# Nanobody edits at a cytidine deaminase interface

The target is cytidine deaminase from Bacillota: MDREALIEAAKQAREKAYVPYSKFQVGAALLTTNGKVIQGCNVENASYGLTNCAERTALFKAISDGESTFAAMAVIGDTEEPISPCGACRQVMVELCPPDMPVILTNLKGDVTETTVKALLPGAFDKEDLAYDRTDQT

The starting nanobody, numbered sequentially like the target: QVQLVESGGGLVQAGGSLRLSCAASGSGVRFGPMGWYRQAPGKQRDFLAVITTSGGTLYADSVKGRFTISRDNAKNTAYLQMNSLKVEDTAVYYCAAGTDDRPRAYYWGQGTQVTVSS

Predicted structure:
Amino acid sequence: MDREALIEAAKQAREKAYVPYSKFQVGAALLTTNGKVIQGCNVENASYGLTNCAERTALFKAISDGESTFAAMAVIGDTEEPISPCGACRQVMVELCPPDMPVILTNLKGDVTETTVKALLPGAFDKEDLAYDRTDQT
Amino acid sequence: QVQLVESGGGLVQAGGSLRLSCAASGSGVRFGPMGWYRQAPGKQRDFLAVITTSGGTLYADSVKGRFTISRDNAKNTAYLQMNSLKVEDTAVYYCAAGTDDRPRAYYWGQGTQVTVSS
Repeated sequence: MDREALIEAAKQAREKAYVPYSKFQVGAALLTTNGKVIQGCNVENASYGLTNCAERTALFKAISDGESTFAAMAVIGDTEEPISPCGACRQVMVELCPPDMPVILTNLKGDVTETTVKALLPGAFDKEDLAYDRTDQT
Repeated sequence: QVQLVESGGGLVQAGGSLRLSCAASGSGVRFGPMGWYRQAPGKQRDFLAVITTSGGTLYADSVKGRFTISRDNAKNTAYLQMNSLKVEDTAVYYCAAGTDDRPRAYYWGQGTQVTVSS
């Protein structure tokens, strides 16, 4: 598995999006510990608060399948610049992913932004050592 | 307790090579992805490469083609072969590993200094 294969998996997932309201398809691919790729696409709802983004779809699917830690994620959309995850998706990534996990943001033109979960929501990780992960004391 | 120990850093001339090792240990812990990062003074920590337990790899564009990550699952050890080193590769290099006991955070080593002189 390399970066281009992960992006291609996200692109394939994007084709399956359910987007009757926005017509804006997004795909995501999550690389797991053992080399599995979990795909997600956005699934809209007429009640917009029930809409689920591609990133969250991949993460929730991975968690419910019993996957533990993650190695990388790619996200793709049809945008002029590499796609930018929404705030809700960033918050879920902060909850479920290692802060320094690489996140590959891209578009259909092949432009790429390489970032991390931490960089996508920088204020959230100012509390990381205090709020949640106290494991360094052992 | 989980511990990651990096080794293999040092001083090298530009164009040279170094091989870093990261030995991971922990009673009752399964190590998942292992990765390498680096941090130059005054800069944020940069992702370089990650390798899964099945041998799948992902590289940052800045090092693709020059750096190779590998692992030995029996030893819980990851390696970073660094070729064609440049002065801008000078940094502290950190190993990180995901685990089954702490799935939402990586464990980190203390770092090893790599200095590339012109």

Structures and binding changes here are computed rather than measured, and reflect how a prediction model scores each variant's interface.

## CDR3 and its neighbours

Problem 1. Binder Gly56 grazes target Met1, while binder Tyr106 rests on target Pro98, Asp100 and Met101 and hydrogen-bonds to the Phe70 backbone. What does G56N+Y106A do?

Solution. The variant is far inferior to the starting design by the score, and it has no reliable pose. Removing the aromatic ring plausibly costs a broad contact, although Asn56 could share the blame.

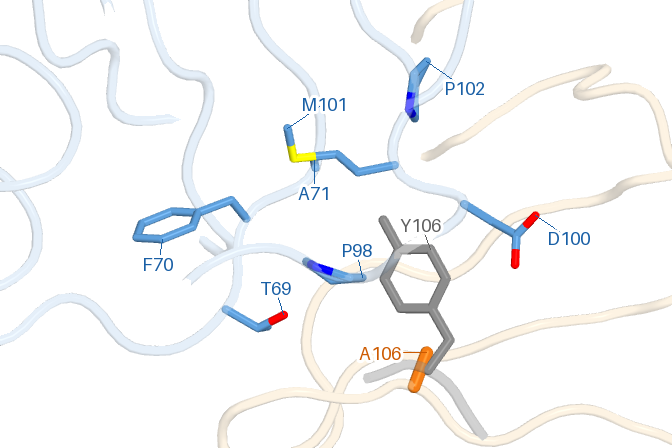
Y106A, overlaid on the earlier pose near target Pro98, Asp100 and Met101, with the old side chain gray, the new one orange and target residues blue. Dashes in these pictures mark polar contacts in a single prediction; some don't hold up in repeat predictions, and the text doesn't count them.

Problem 2. Binder Tyr107, in CDR3, has no lasting contact with the target. How does Y107H fare?

Solution. It is predicted to bind more tightly and becomes the current lead. His107 makes no lasting contact either, so contacts do not explain the gain.

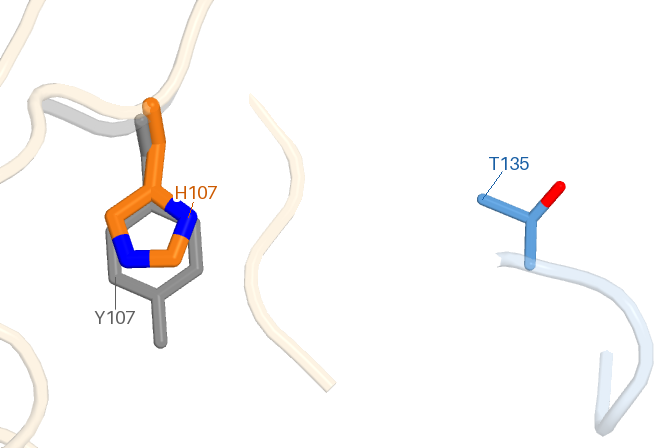
Y107H, shown with target Thr135.

Problem 3. Binder Gly98 brushes target Thr69, and binder Ala105 brushes target Pro98 and Pro99. What follows from G98T+A105G?

Solution. Predicted binding is weaker, so the current lead stands. Thr98 only skims target Thr69 and Pro98, and Gly105 has no steady partner. Binder Pro33 loses target Thr69, while binder Tyr106 loses target Met101 and the bond to Phe70, suggesting that the loops have shifted.

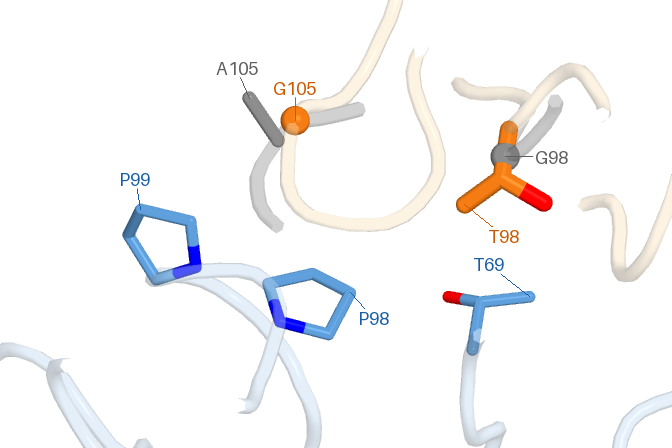
G98T+A105G beside target Thr69, Pro98 and Pro99.

## Around the target's Thr33 loop

Problem 4. Binder Pro33, in CDR1, lies against target Thr33, Thr69 and Ala71. What is the effect of P33S?

Solution. This variant is superior by the score and takes over as the current lead. Ser33 touches only target Thr33. Also gone are binder Lys64's salt bridge to target Glu4 and binder Tyr106's bond to target Phe70. Fewer contacts hardly explain a gain, but releasing proline's backbone constraint may let CDR1 settle more comfortably.

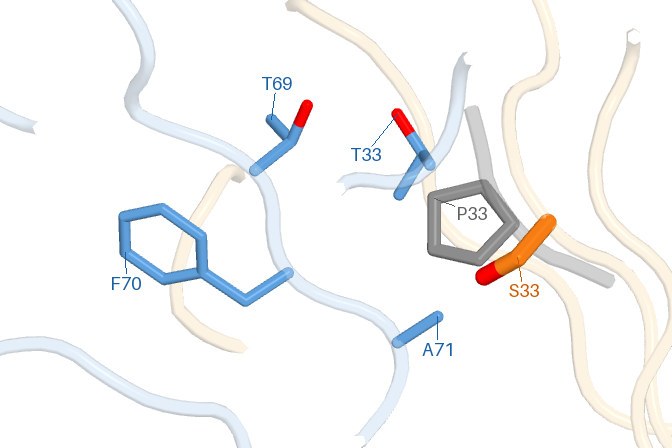
P33S near target Thr33, Thr69 and Ala71.

Problem 5. Binder Thr52, in CDR2, nestles against target Leu31, Thr33 and Gly35. How does T52D compare?

Solution. It is predicted to bind much more weakly, and no dependable pose emerges. Aspartate probably puts a charge in a partly nonpolar spot, where shedding water is costly, and it lacks threonine's methyl group.

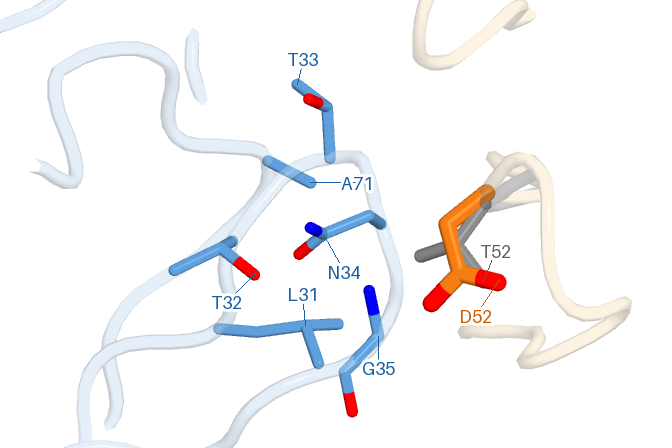
T52D, overlaid on the earlier pose by target Leu31, Thr33 and Gly35.

Problem 6. Binder Ser33 contacts target Thr33, and binder Tyr106 covers target Pro98, Asp100 and Met101. What happens with S33G+Y106K?

Solution. By the score it is far inferior to the current lead, and its placement is uncertain. Lysine might pair with target Asp100, but it offers no flat ring to lay against Pro98. Glycine may also loosen CDR1, and the two effects cannot be separated.

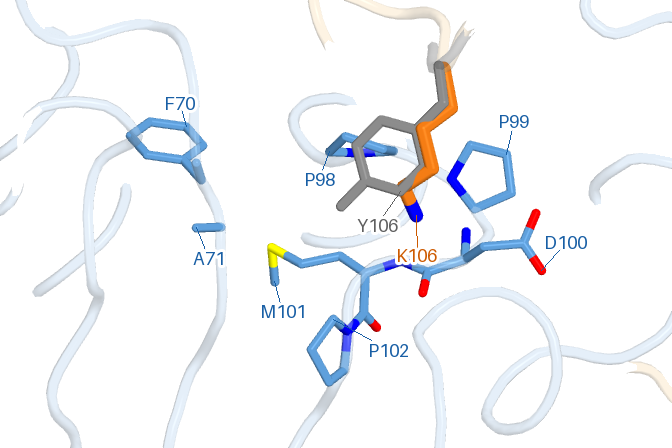
Y106K, overlaid on the earlier pose by target Pro98, Asp100 and Met101.

Problem 7. Binder Thr52 sits on target Leu31, Thr33 and Gly35, whereas binder Asp101 in CDR3 has no regular partner. What does T52L+D101Y give?

Solution. Predicted binding falls sharply, with no trustworthy pose. Leucine may be too bulky for threonine's place, though Tyr101 could also disturb CDR3.

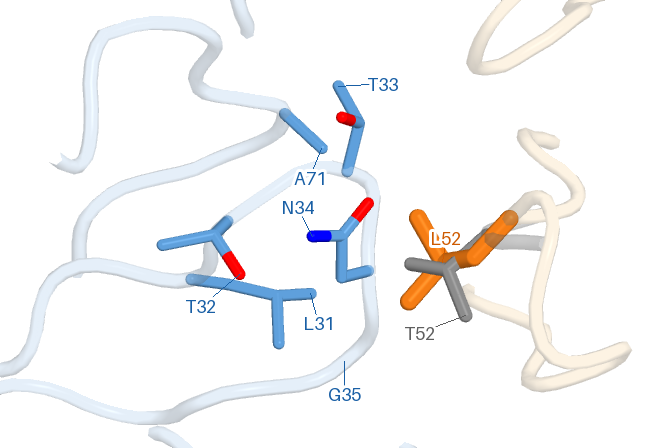
T52L among target Leu31, Thr33 and Gly35.

## CDR2 and CDR3 along the contact surface

Problem 8. Binder Leu58 leans on target Arg3. Binder Arg104 touches target Leu96 and hydrogen-bonds to the Glu95 backbone. How does L58Y+R104L fare?

Solution. The pair is greatly inferior by the score and cannot be placed with confidence. Leucine cannot supply arginine's side-chain hydrogen bonds, and tyrosine may crowd target Arg3. Either could be responsible.

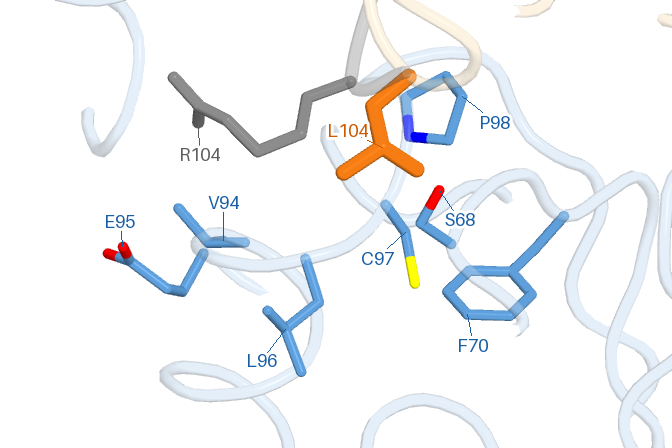
R104L, overlaid on the earlier pose near target Glu95 and Leu96.

Problem 9. Binder Ser54 hydrogen-bonds to the backbone of target Asn34. What does S54H do?

Solution. Much weaker binding is predicted. His54 keeps the bond and even adds packing on Asn34, so the contacts leave the drop unexplained. A ring may simply fit this CDR2 turn less well than a small side chain.

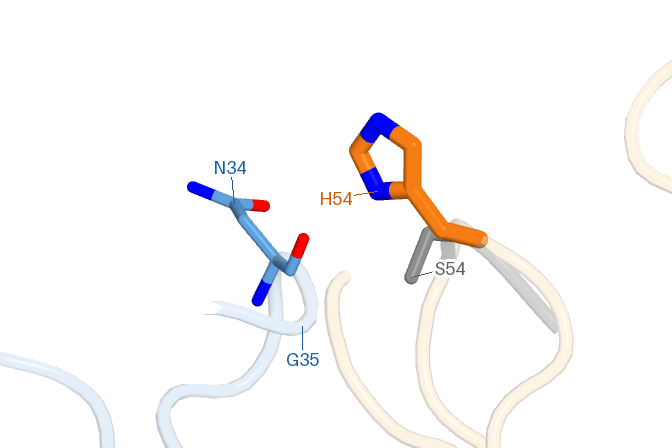
S54H beside target Asn34 and Gly35.

Problem 10. Binder Thr57 shares a backbone hydrogen bond with target Met1, and binder Tyr106 lies on target Pro98, Asp100 and Met101. What comes of T57L+Y106F?

Solution. The variant is inferior by the score. Phe106 keeps all three partners, and binder Leu58 gains target Pro102, but Leu57 loses the bond and merely grazes target Asp2 and Arg3. That lost bond is the likelier cause, although neither edit is tested alone.

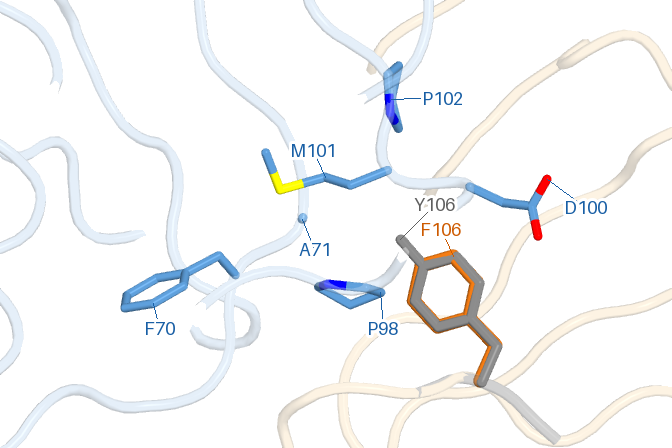
Y106F against target Pro98, Asp100 and Met101.

Problem 11. Binder Leu58 rests against target Arg3. What is the result of L58Q?

Solution. It is predicted to bind far more weakly than the current lead, with no settled pose. Arginine has a hydrocarbon stem, which a compact nonpolar side chain probably suits better than a polar amide does.

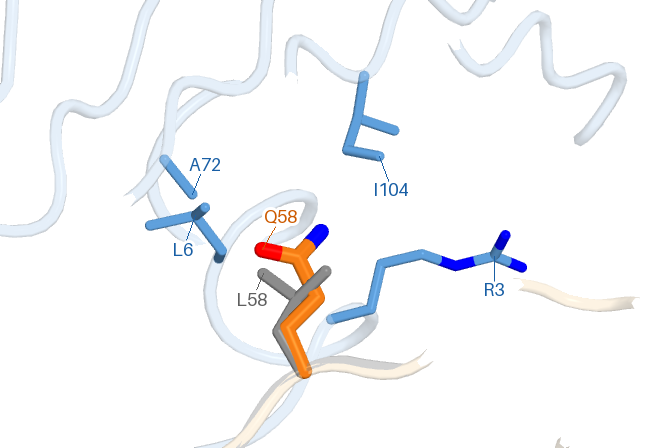
L58Q, overlaid on the earlier pose near target Arg3, Leu6, Ala72 and Ile104.

## The three loops around target residues 31 to 35

Problem 12. In the current lead, binder Gly98 has no steady contact and binder Ala105 brushes target Pro98. How does G98T+A105G fare here?

Solution. This time the pair is predicted to bind more tightly, and it becomes the current lead. Thr98 now packs against target Thr33, while Gly105 skims target Pro98. The only sequence difference from trial 3 is serine for proline at binder position 33, which may leave room for the new contact. Neither edit can be credited alone, but the pair's value depends on its background.

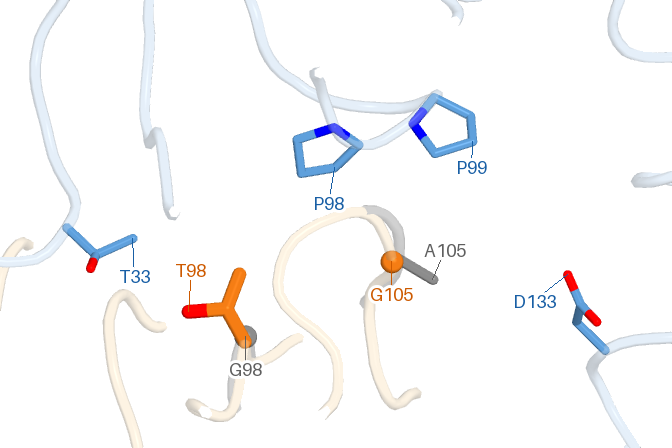
G98T+A105G with target Thr33, Pro98 and Pro99.

Problem 13. Binder Ser33 touches target Thr33, and binder Ser54 bonds to the target's Asn34 backbone. What does S33T+S54Y do?

Solution. The score rates it far inferior. The binder's new Thr33 hydrogen-bonds to target Thr33 and reaches Ala71. Binder Thr53 gains a bond to target Thr33, and binder Val50 and Leu58 reach target Pro102. However, Tyr54 only packs on target Asn34, without the bond, and binder Thr98 loses target Thr33. As in trial 9, a ring at position 54 is a plausible culprit, though crowding at position 33 may contribute.

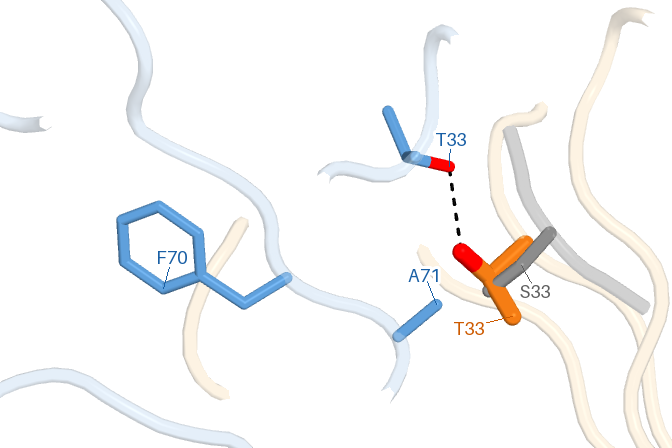
S33T near target Thr33, Phe70 and Ala71.

Problem 14. Binder Gly56, in CDR2, only just reaches target Met1. How does G56M compare?

Solution. Predicted binding weakens. Met56 packs against target Met1, Leu31 and Gly35, and binder Lys64 gains a salt bridge to target Asp2, so the contacts do not account for the loss. The turn may need backbone angles that glycine adopts most easily, which would also fit trial 1.

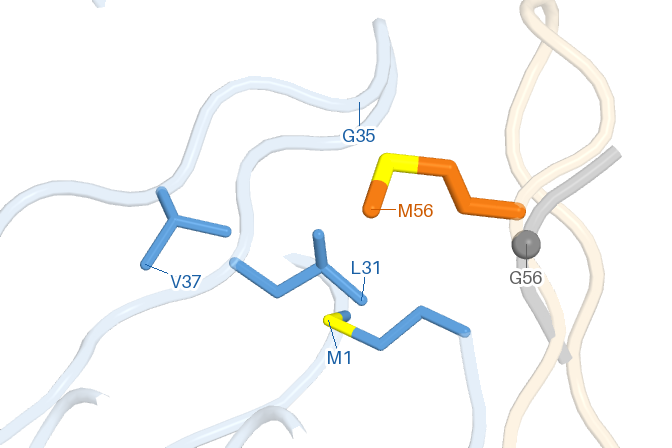
G56M beside target Met1, Leu31 and Gly35.

Problem 15. Binder Thr52 still lies against target Leu31, Thr33 and Gly35. What does T52D do in this background?

Solution. Again it is far inferior by the score and lacks a credible pose. The altered CDR3 apparently does nothing to accommodate a charge here.

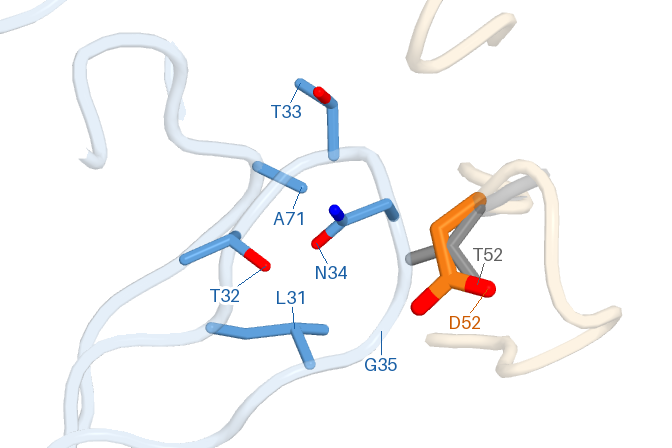
T52D, overlaid on the earlier pose among target Leu31, Thr33 and Gly35.

Problem 16. Binder Ser33 contacts target Thr33, and binder Thr99 grazes target Thr69. What follows from S33A+T99I?

Solution. Weaker binding is predicted, and the current lead stays. Ala33 and Ile99 keep the same contacts, but binder Arg104 loses target Leu96. Both edits remove a hydroxyl, which might help shape the loops, yet the cause remains unclear.

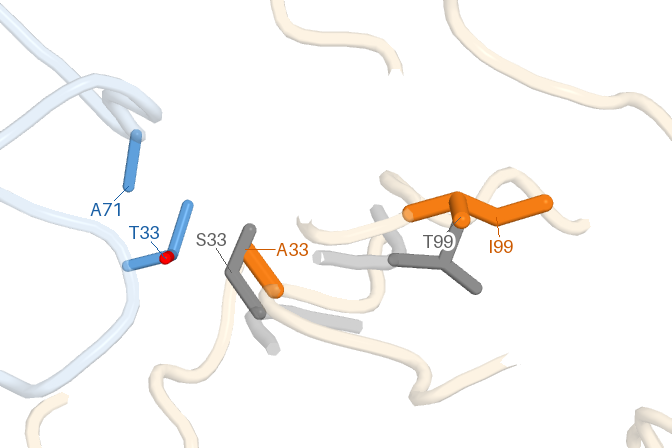
S33A+T99I, shown with target Thr33 and Ala71.

Problem 17. Binder Thr52 packs against target Leu31, Thr33 and Gly35. How does T52S fare?

Solution. It is predicted to bind much more weakly. Ser52 leaves target Leu31 and only skims target residues 32 to 35, though binder Leu58 gains target Pro102. Serine keeps the hydroxyl but lacks the methyl group. Together with the aspartate and leucine variants, this suggests that the site needs threonine's compact, branched shape.

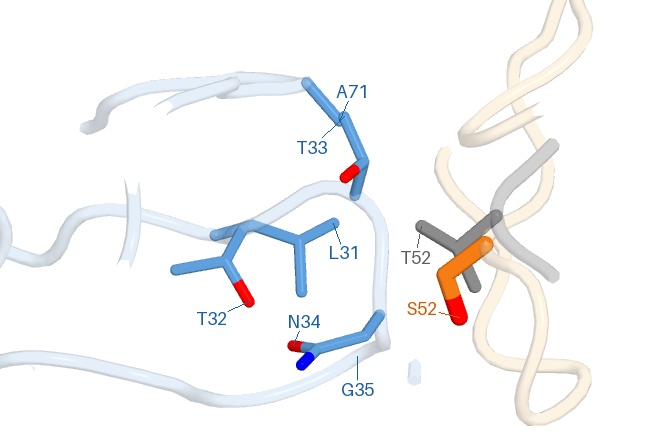
T52S near target Leu31, Thr33 and Gly35.

## What the target wants from a binder

The best design comes from trial 12 and carries P33S+G98T+A105G+Y107H. It is far superior to the start by the score, with a confidently predicted interface.

Its sequence is: QVQLVESGGGLVQAGGSLRLSCAASGSGVRFGSMGWYRQAPGKQRDFLAVITTSGGTLYADSVKGRFTISRDNAKNTAYLQMNSLKVEDTAVYYCAATTDDRPRGYHWGQGTQVTVSS

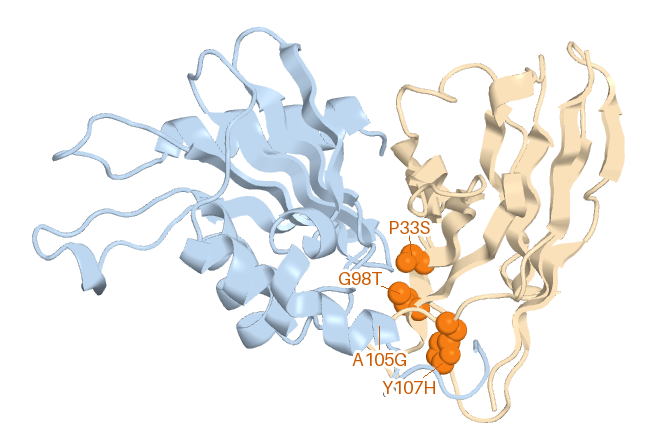
The final complex, with the target pale blue, the binder pale orange and side chains that differ from the start as orange spheres.

The predictions favor leaving CDR2 intact. It needs threonine at 52 against target Leu31, Thr33 and Gly35, a small serine at 54 bonding to target Asn34, glycine at 56, and nonpolar leucine at 58 against target Arg3 and Ile104. Binder Thr53 and Thr57 add backbone bonds to target Thr33 and Met1.

In the other loops, the predictions favor Ser33, with the Thr98 and Gly105 pair added once it is present, so that two small side chains meet target Thr33. His107 is favored for reasons the contacts do not reveal. An aromatic ring at 106 over target Pro98 and Asp100, and arginine at 104 by target Leu96, look worth keeping, although both are changed only in paired edits.

The framework also contributes, though no trial edits it. Binder Tyr37 and Trp108 meet target Asp100, binder Phe47 covers target Pro102, and binder Asp61 and Lys64 form salt bridges with target Arg3 and Glu4, respectively.

The predictions disfavor charge or a change of size at binder position 52, rings at 54, bulk at 56 and a polar amide at 58. Extra contacts are a poor guide on their own, since several variants gain them and are still predicted to bind more weakly.